Designing a minibinder against an endonuclease

The target is an endonuclease from Candidatus Deianiraea vastatrix.

Target sequence: MELHIFYCIMIKTSLFNKQHLKGLFGEIFVIMFYFITFHRLLYFRYQSKIGEMDLIFRKDKMIIFCEVKTRLGLKLDIDVIANSISFHQRQRLAKSCQNFISKSKRYKDFDYRIDLAIVNSFFRKPFIIKHFL

Starting binder: DEEAIKKLIKILVKFIKDAAKLREKYGDDEEKLKKIYKEFLEEVSEILDKHGIPKEIKEAYLDFLANMMQENLEEMKK

Modelled complex:
């Protein structure tokens, strides 16, 4: 079921430069964290006319949209990273999430939330801001 | 450094794929999942050794991963 996602990740891994590889690793590290906490990955880098969404999970009857920011540096302030996401970027993400739900026959009656996952070290679990939007 | 990141990505993807397949086929089987966790940790250890990571840093990282996986196993029992 999710094999297509993993195949795409493996192809991108062989083609990407160092900067893109750190971002990819951060996203996959977040996927592992959500999987371990019993979330099911539905989509990776979902494309829509409104915008791209990094990760889409399901847990029970809830859809979780997760935006991932990988900013390596143990001294980086989590609040500064979260606040660096502009009002317009937040609006586009929120609209993209609502559009996904409204167009989905399967998930249109699900509750949803939008999380921000900040990866500032690969030696610590991601910092999750639930209900970021 | 770049090559280490590529190898870690591949191992992490393999781990998620194997664990997801196990969950679909057998549900949450603690003993089979422990085996996958052990294999994953061994592969991470080998990569860190090959790239000259100091033993103390390697052991701290492996302990971090192991503790995270143990928390998952305890949640399964609830």
């Amino acid at each position: 079921m999710e094999l297509h996602i993993f195949y795409c990740i493996m192809i991108k891994t062989s083609l990407f430069n160092k900067q893109h590889l750190k971002g990819l690793f951060g996203e996959i590290f977040v996927i592992m964290f959500y999987f371990i906490t019993f979330h099911r990955l539905l989509y990776f880098r979902y494309q829509s006319k409104i915008g791209e969404m990094d990760l889409i999970f399901r847990k029970d009857k809830m859809i979780i949209f997760c935006e991932v920011k990988t900013r390596l540096g143990l001294k980086l302030d989590i609040d500064v990273i979260a606040n660096s996401i502009s009002f317009h970027q937040r609006q586009r993400l929120a609209k993209s999430c609502q559009n996904f739900i409204s167009k989905s026959k399967r998930y249109k009656d699900f509750d949803y939330r939008i999380d921000l996952a900040i990866v500032n070290s690969f030696f610590r679990k991601p910092f999750i801001i639930k209900h970021f939007l | 450094d770049e090559e280490a990141i590529k190898k870690l990505i591949k191992i992490l993807v393999k781990f998620i794929k194997d664990a997801a397949k196990l969950r679909e086929k057998y549900g949450d089987d603690e003993e089979k999942l422990k085996k996958i966790y052990k294999e994953f940790l061994e592969e991470v250890s080998e990569i860190l050794d090959k790239h000259g990571i100091p033993k103390e840093i390697k052991e701290a990282y492996l302990d971090f991963l192991a503790n995270m996986m143990q928390e998952n196993l305890e949640e399964m029992k609830k």

Every structure and binding outcome described here is a computational prediction, not a measurement.

1. The first trial edits the binder with K6->I + N72->A. K6, in helix 1, rests against target T13 and L21, while N72, in helix 3, hydrogen-bonds to the backbone of target I36. The pair is predicted to stabilize the complex, and the variant becomes the template, the design that receives subsequent edits. I6 keeps the contact with target L21, A72 only grazes the target, and binder R23 gains a hydrogen bond to the backbone of target H39. Nonpolar side chains may suit these largely hydrophobic surroundings better, though neither edit can be credited alone.

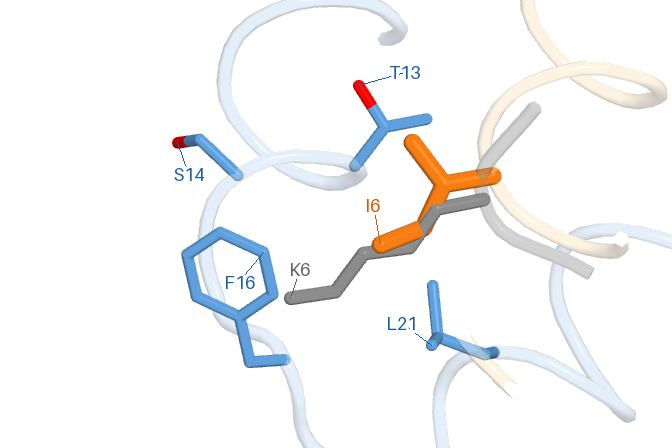
K6->I, with the old side chain gray, the new one orange, and target T13, S14, F16 and L21 blue. Each close-up shows one of several predicted models, with close polar atoms joined by dashes; the description keeps to bonds found in a majority of the models.

2. In E2->D + D29->F, binder E2 starts against target K18, and the loop residue D29 brushes target F38. A large destabilization is predicted, so the template stays. The variant cannot be placed reliably on the target. Aspartate may be too short to reach the lysine, or phenylalanine may disturb the loop, but there are no contacts to tell these apart.

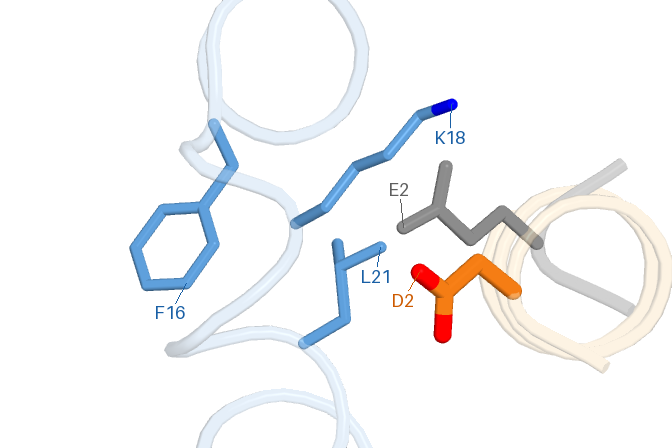
E2->D beside target F16, K18 and L21.

3. Next comes K17->T + M68->I. K17 touches target F6, and M68 lies against target F29, F33 and K125. Predicted stability is essentially unchanged, and neither edit is kept. T17 meets target Y7 instead, while I68 retains only target F29. Salt bridges appear from binder R23 to target E2 and from binder E71 to target K125, perhaps offsetting the lost packing.

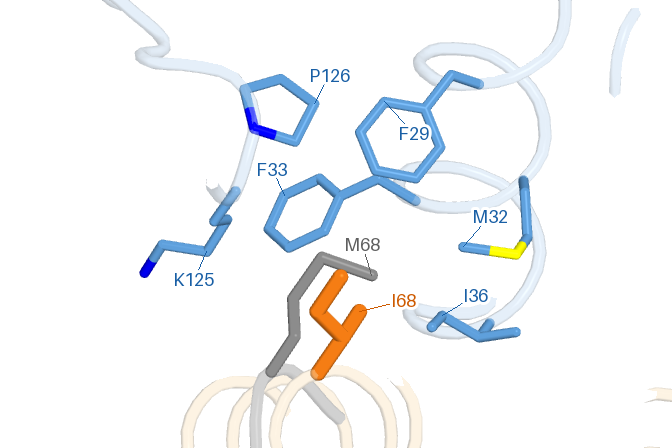
M68->I with target F29, F33 and K125.

4. L8->Q + L33->P replaces a leucine in helix 1 that touches target F25 and one in helix 2 that touches target I36 and F38. The edits are predicted to destabilize the complex severely and are dropped. No dependable binding mode emerges. Glutamine brings a polar amide to a greasy contact and proline tends to disrupt helices, so either could be responsible.

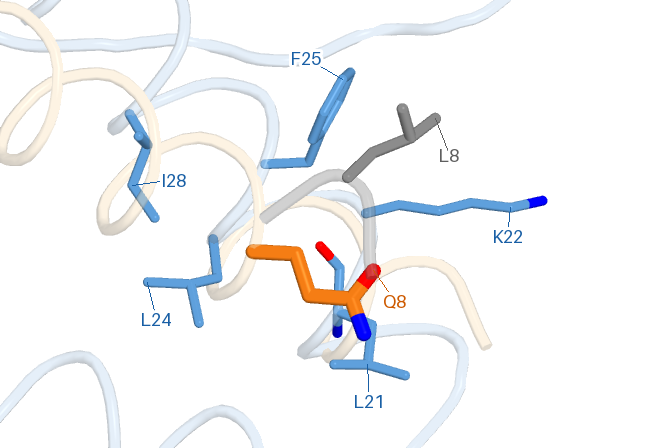
L8->Q, overlaid on the template's pose, near target L21, F25 and I28.

5. Both edits of F64->I + M68->A fall in helix 3. F64 contacts target F29, F123, R124 and K125, and M68 contacts target F29, F33 and K125. This combination is predicted to stabilize the complex and is carried forward. I64 touches target R124, and A68 target F33 and K125. Elsewhere, binder L12, F15 and Y37 gain packing against target F29, I36 and M32, respectively. Less bulk on helix 3 plausibly lets the other helices settle closer.

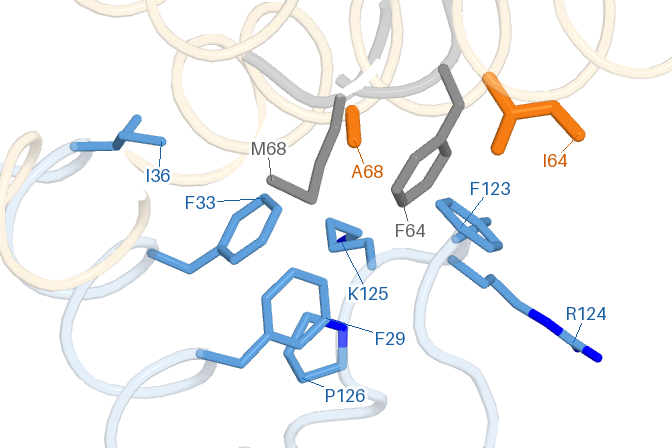
F64->I + M68->A with target F29, F33, R124 and K125.

6. A19->M + A20->T changes adjacent alanines in helix 1. Both lightly touch target F35, and A20 also skims target E2 and L3. The predicted effect is strongly destabilizing, and the alanines stay. The variant has no trustworthy placement, so the cause is uncertain, but larger side chains may not fit where the helix passes target F35.

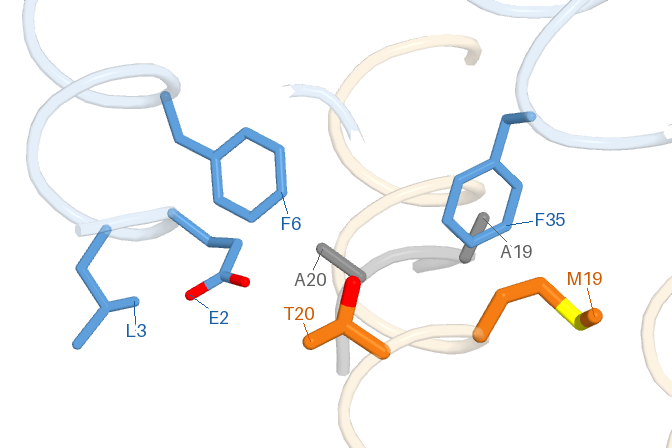
A19->M + A20->T near target E2, L3, F6 and F35.

7. In V13->L + K78->Q, V13 sits against target F6, M10 and I28, while the terminal K78 makes no lasting contact. The edits are predicted to stabilize the complex, and both enter the template. L13 touches target F6 and I28, and Q78 remains free. Leucine may fill this hydrophobic site better, although the contacts show no clear gain and the edits are not tested separately.

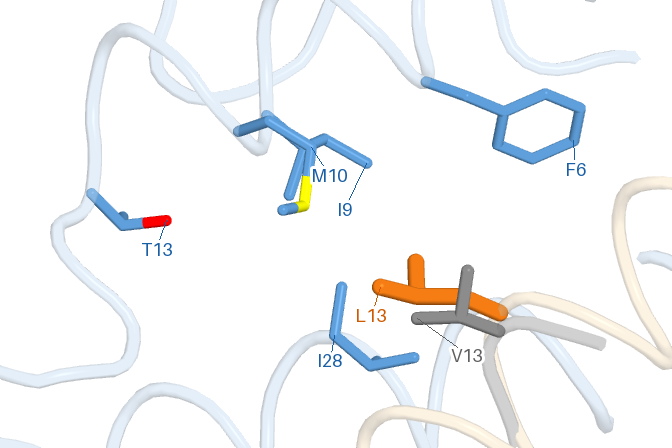
V13->L among target F6, M10 and I28.

8. The next pair is R23->Q + M76->L. R23 forms a salt bridge with target E2, hydrogen-bonds to the backbone of target H39, and leans on target R40 despite their like charges. M76 touches target T37 and F38. The complex is predicted to be greatly destabilized, so the template stands. L76 keeps the methionine's partners. Q23 preserves the hydrogen bond and meets target F35 but, being neutral, loses the salt bridge, a likely part of the cost.

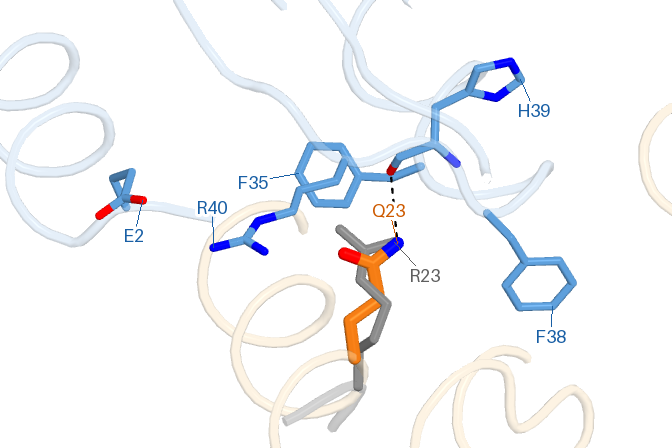
R23->Q with target E2, F35, H39 and R40.

9. K17->N + L33->H alters the lysine beside target F6 and the leucine on target I36 and F38. It is predicted to destabilize the complex sharply and is set aside. N17 only brushes target H4, H33 holds no consistent contact, and binder R23 loses its bonds to target E2 and H39. Since position 17 tolerated threonine in trial 3, losing the hydrophobic leucine is the likelier cause.

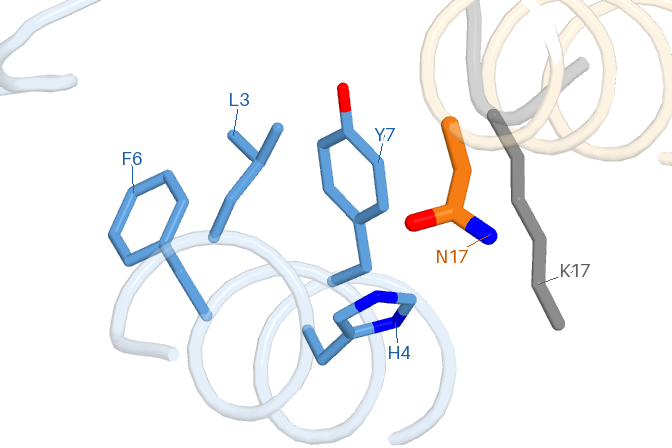
K17->N near target L3, H4, F6 and Y7.

10. With I16->A + A68->M, the residues replaced are I16, against target I31 and F35, and A68, against target F33 and K125. Severe destabilization is predicted, and neither edit is adopted. No reliable bound arrangement is found. Earlier templates accommodated methionine at 68, so suspicion falls mainly on the loss of isoleucine's packing, though renewed crowding in helix 3 could contribute.

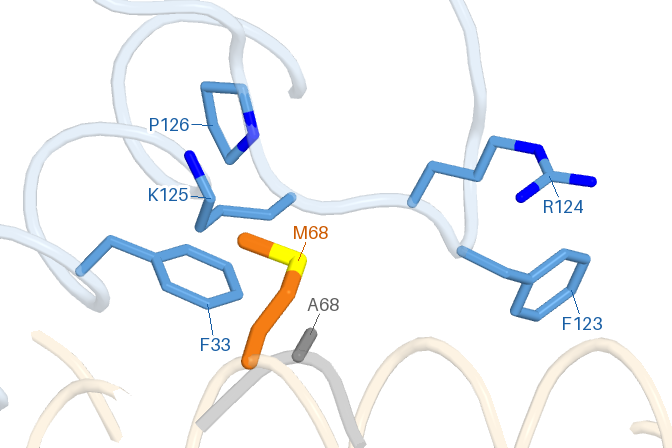
A68->M, overlaid on the template's pose, near target F33, R124 and K125.

11. In L12->F + E24->R, L12 nestles among target F25, I28, F29 and M32, whereas E24 scarcely reaches target L3. The pair is predicted to destabilize the complex greatly and is discarded. Both new residues keep the same partners, but contacts shift along helix 1, with binder I5 losing target F122 and binder I16 losing target I31. The rigid ring may nudge the helix out of place, and the charge reversal at 24 may also matter.

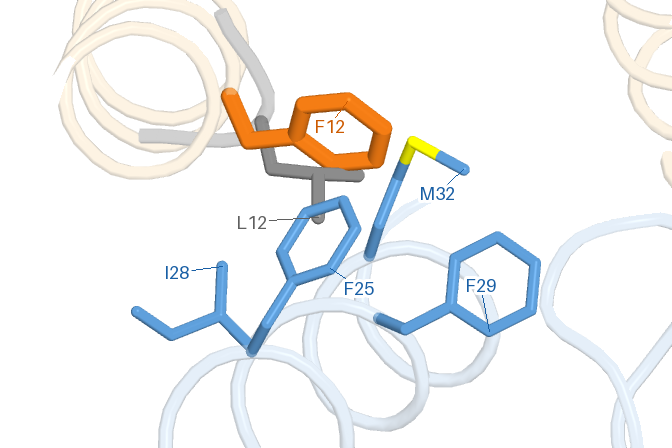
L12->F among target F25, I28, F29 and M32.

12. K17->R + E75->D preserves both charges. K17 rests on target F6, and E75 forms a salt bridge with target K125. The edits are predicted to leave stability about the same, and the template is retained. R17 grazes target L3, and D75 maintains the bridge. The packing of K17 thus seems dispensable, and either acid can apparently reach the flexible target lysine.

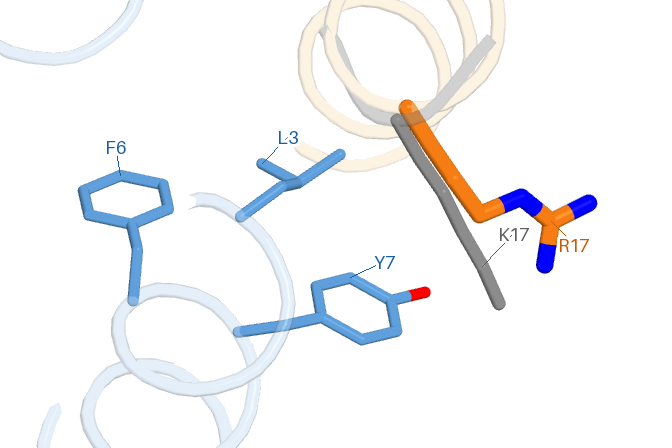
K17->R beside target L3, F6 and Y7.

13. K17->F + A72->F puts rings in place of the lysine on target F6 and the alanine that skims target F33, I36, T37 and K125. This is predicted to destabilize the complex and is not kept. F17 lies against target L3 and Y7, and F72 spreads over target F33, Y34, T37, K125 and I128, while binder M76 loses target F38. The added contacts do not explain the result, but bulk at 72 may displace the end of helix 3.

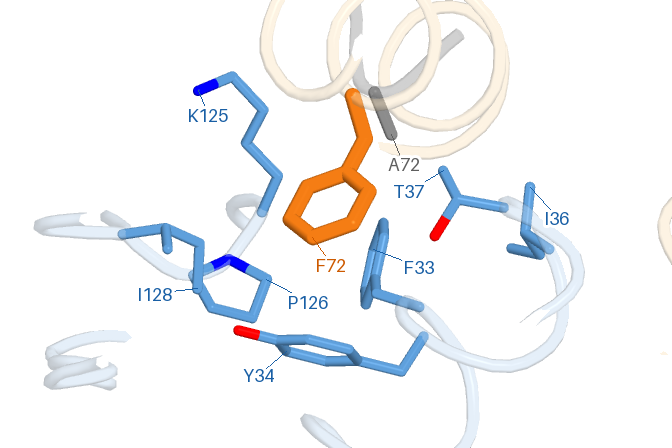
A72->F with target F33, Y34, T37, K125 and I128.

14. In F15->E + E24->R, F15 covers target M32 and I36, and E24 lightly touches target L3. The prediction is a large destabilization, leaving the template as it is. The binder adopts a different pose, with E15 making no steady contact and R24 near the like-charged target R40. Replacing a hydrophobic contact with a charge is probably costly, but R24, shared with trial 11, cannot be cleared.

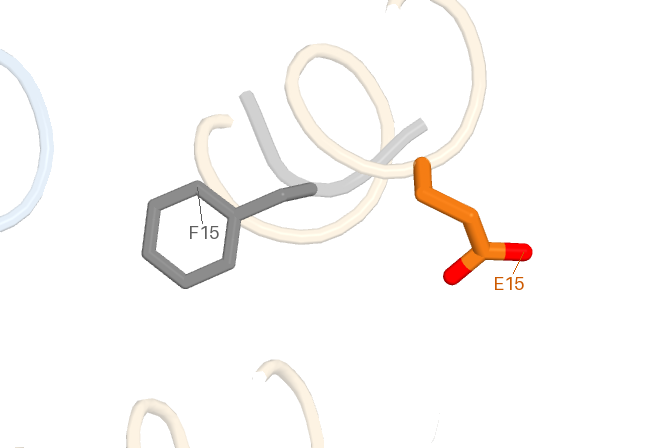
F15->E, with the template laid onto the variant's pose and no target residue near enough to draw.

15. L12->Y + L73->F exchanges leucines for aromatics. L12 contacts target F25, I28, F29 and M32, and L73 contacts target I36. Together they are predicted to destabilize the complex strongly, so the leucines remain. Y12 keeps its neighbours, F73 moves to target F38, and binder R23 loses its salt bridge. As in trial 11, binder I5 parts from target F122, suggesting that a ring at 12 is too bulky, though neither trial isolates it.

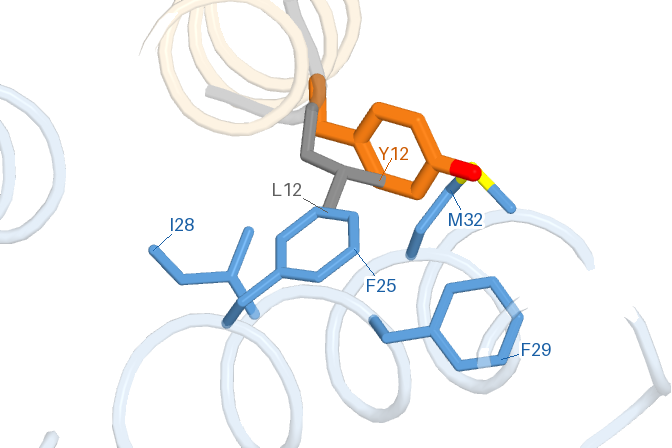
L12->Y among target F25, I28, F29 and M32.

16. F15->L + Y37->F edits residues in helices 1 and 2 that both press on target M32 and I36. A major destabilization is predicted, and the variant is dropped. Its position on the target is too uncertain for contacts to explain why. Both replacements are hydrophobic, so the shape of the ring at 15 or the hydroxyl at 37 may be important.

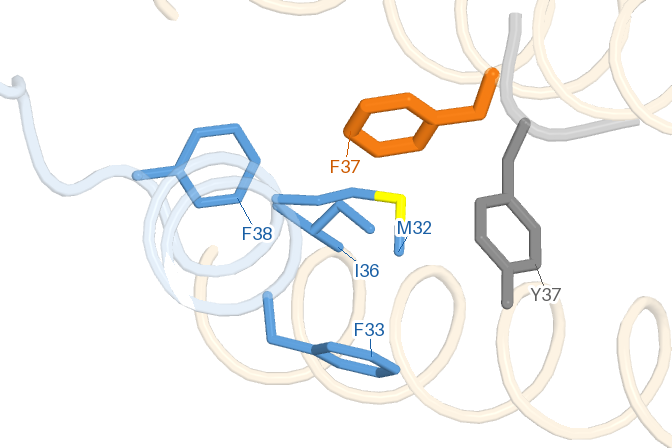
Y37->F near target M32, F33, I36 and F38.

17. In E2->A + F40->L, binder E2 lies along target K18 and L21 and forms a salt bridge with that lysine, while F40, in helix 2, touches target M32. The edits are predicted to destabilize the complex considerably and are not retained. A2 merely brushes target L21, and L40 has no persistent contact. Binder L33 also loses target I36, and binder Y37 loses target M32. Both the missing charge pair and looser packing of helix 2 could contribute.

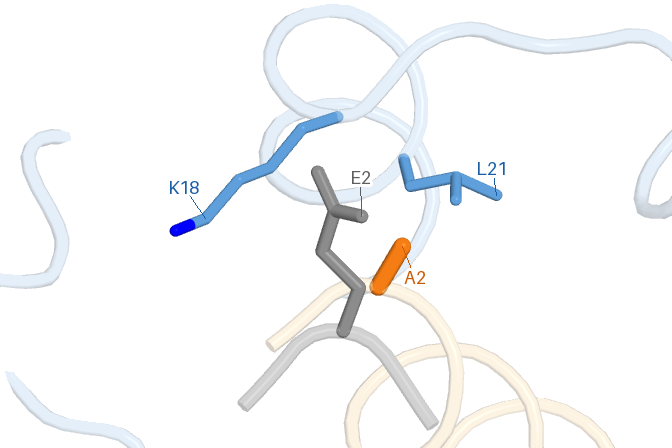
E2->A beside target K18 and L21.

The best design is the template from trial 7, carrying K6->I + V13->L + F64->I + M68->A + N72->A + K78->Q. Together these edits are predicted to stabilize the complex greatly relative to the start, and the interface is modelled with confidence.

Final binder: DEEAIIKLIKILLKFIKDAAKLREKYGDDEEKLKKIYKEFLEEVSEILDKHGIPKEIKEAYLDILANAMQEALEEMKQ

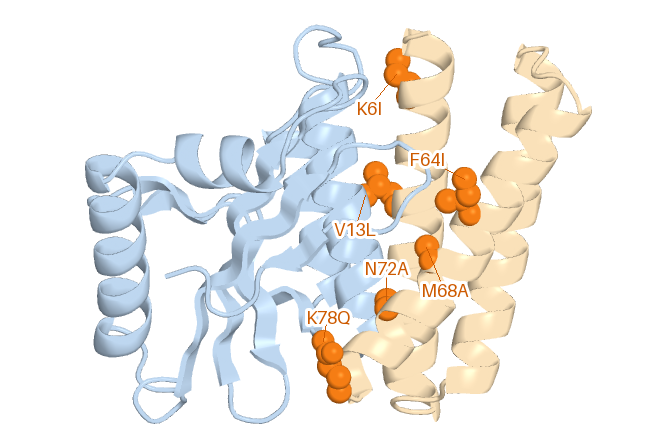
The final complex, with the target pale blue, the binder pale orange, and side chains that differ from the start as orange spheres.

Against this target, the predictions favor a closely fitting hydrophobic face along the helix running from target L21 to T37. Binder helix 1 carries much of it, with aliphatic side chains at 5, 6, 8, 9, 12, 13 and 16 and phenylalanine at 15. Helix 2 adds L33, Y37 and F40 around target M32, I36 and F38. Modest size is favored elsewhere on the binder, with alanine at 19, 20, 68 and 72 and isoleucine at 64. Complementary charges border this face: binder E2 pairs with target K18, binder R23 with target E2, and an acid at binder position 75 with target K125.

Because the edits come in pairs, preferences at single positions remain inferences. With that caution, the predictions argue against aromatic rings at binder positions 12 and 72, extra bulk at 19 and 20, polar residues or proline in the hydrophobic face, smaller side chains at 15, 16 and 40, and loss of the salt bridges made by binder E2 and R23.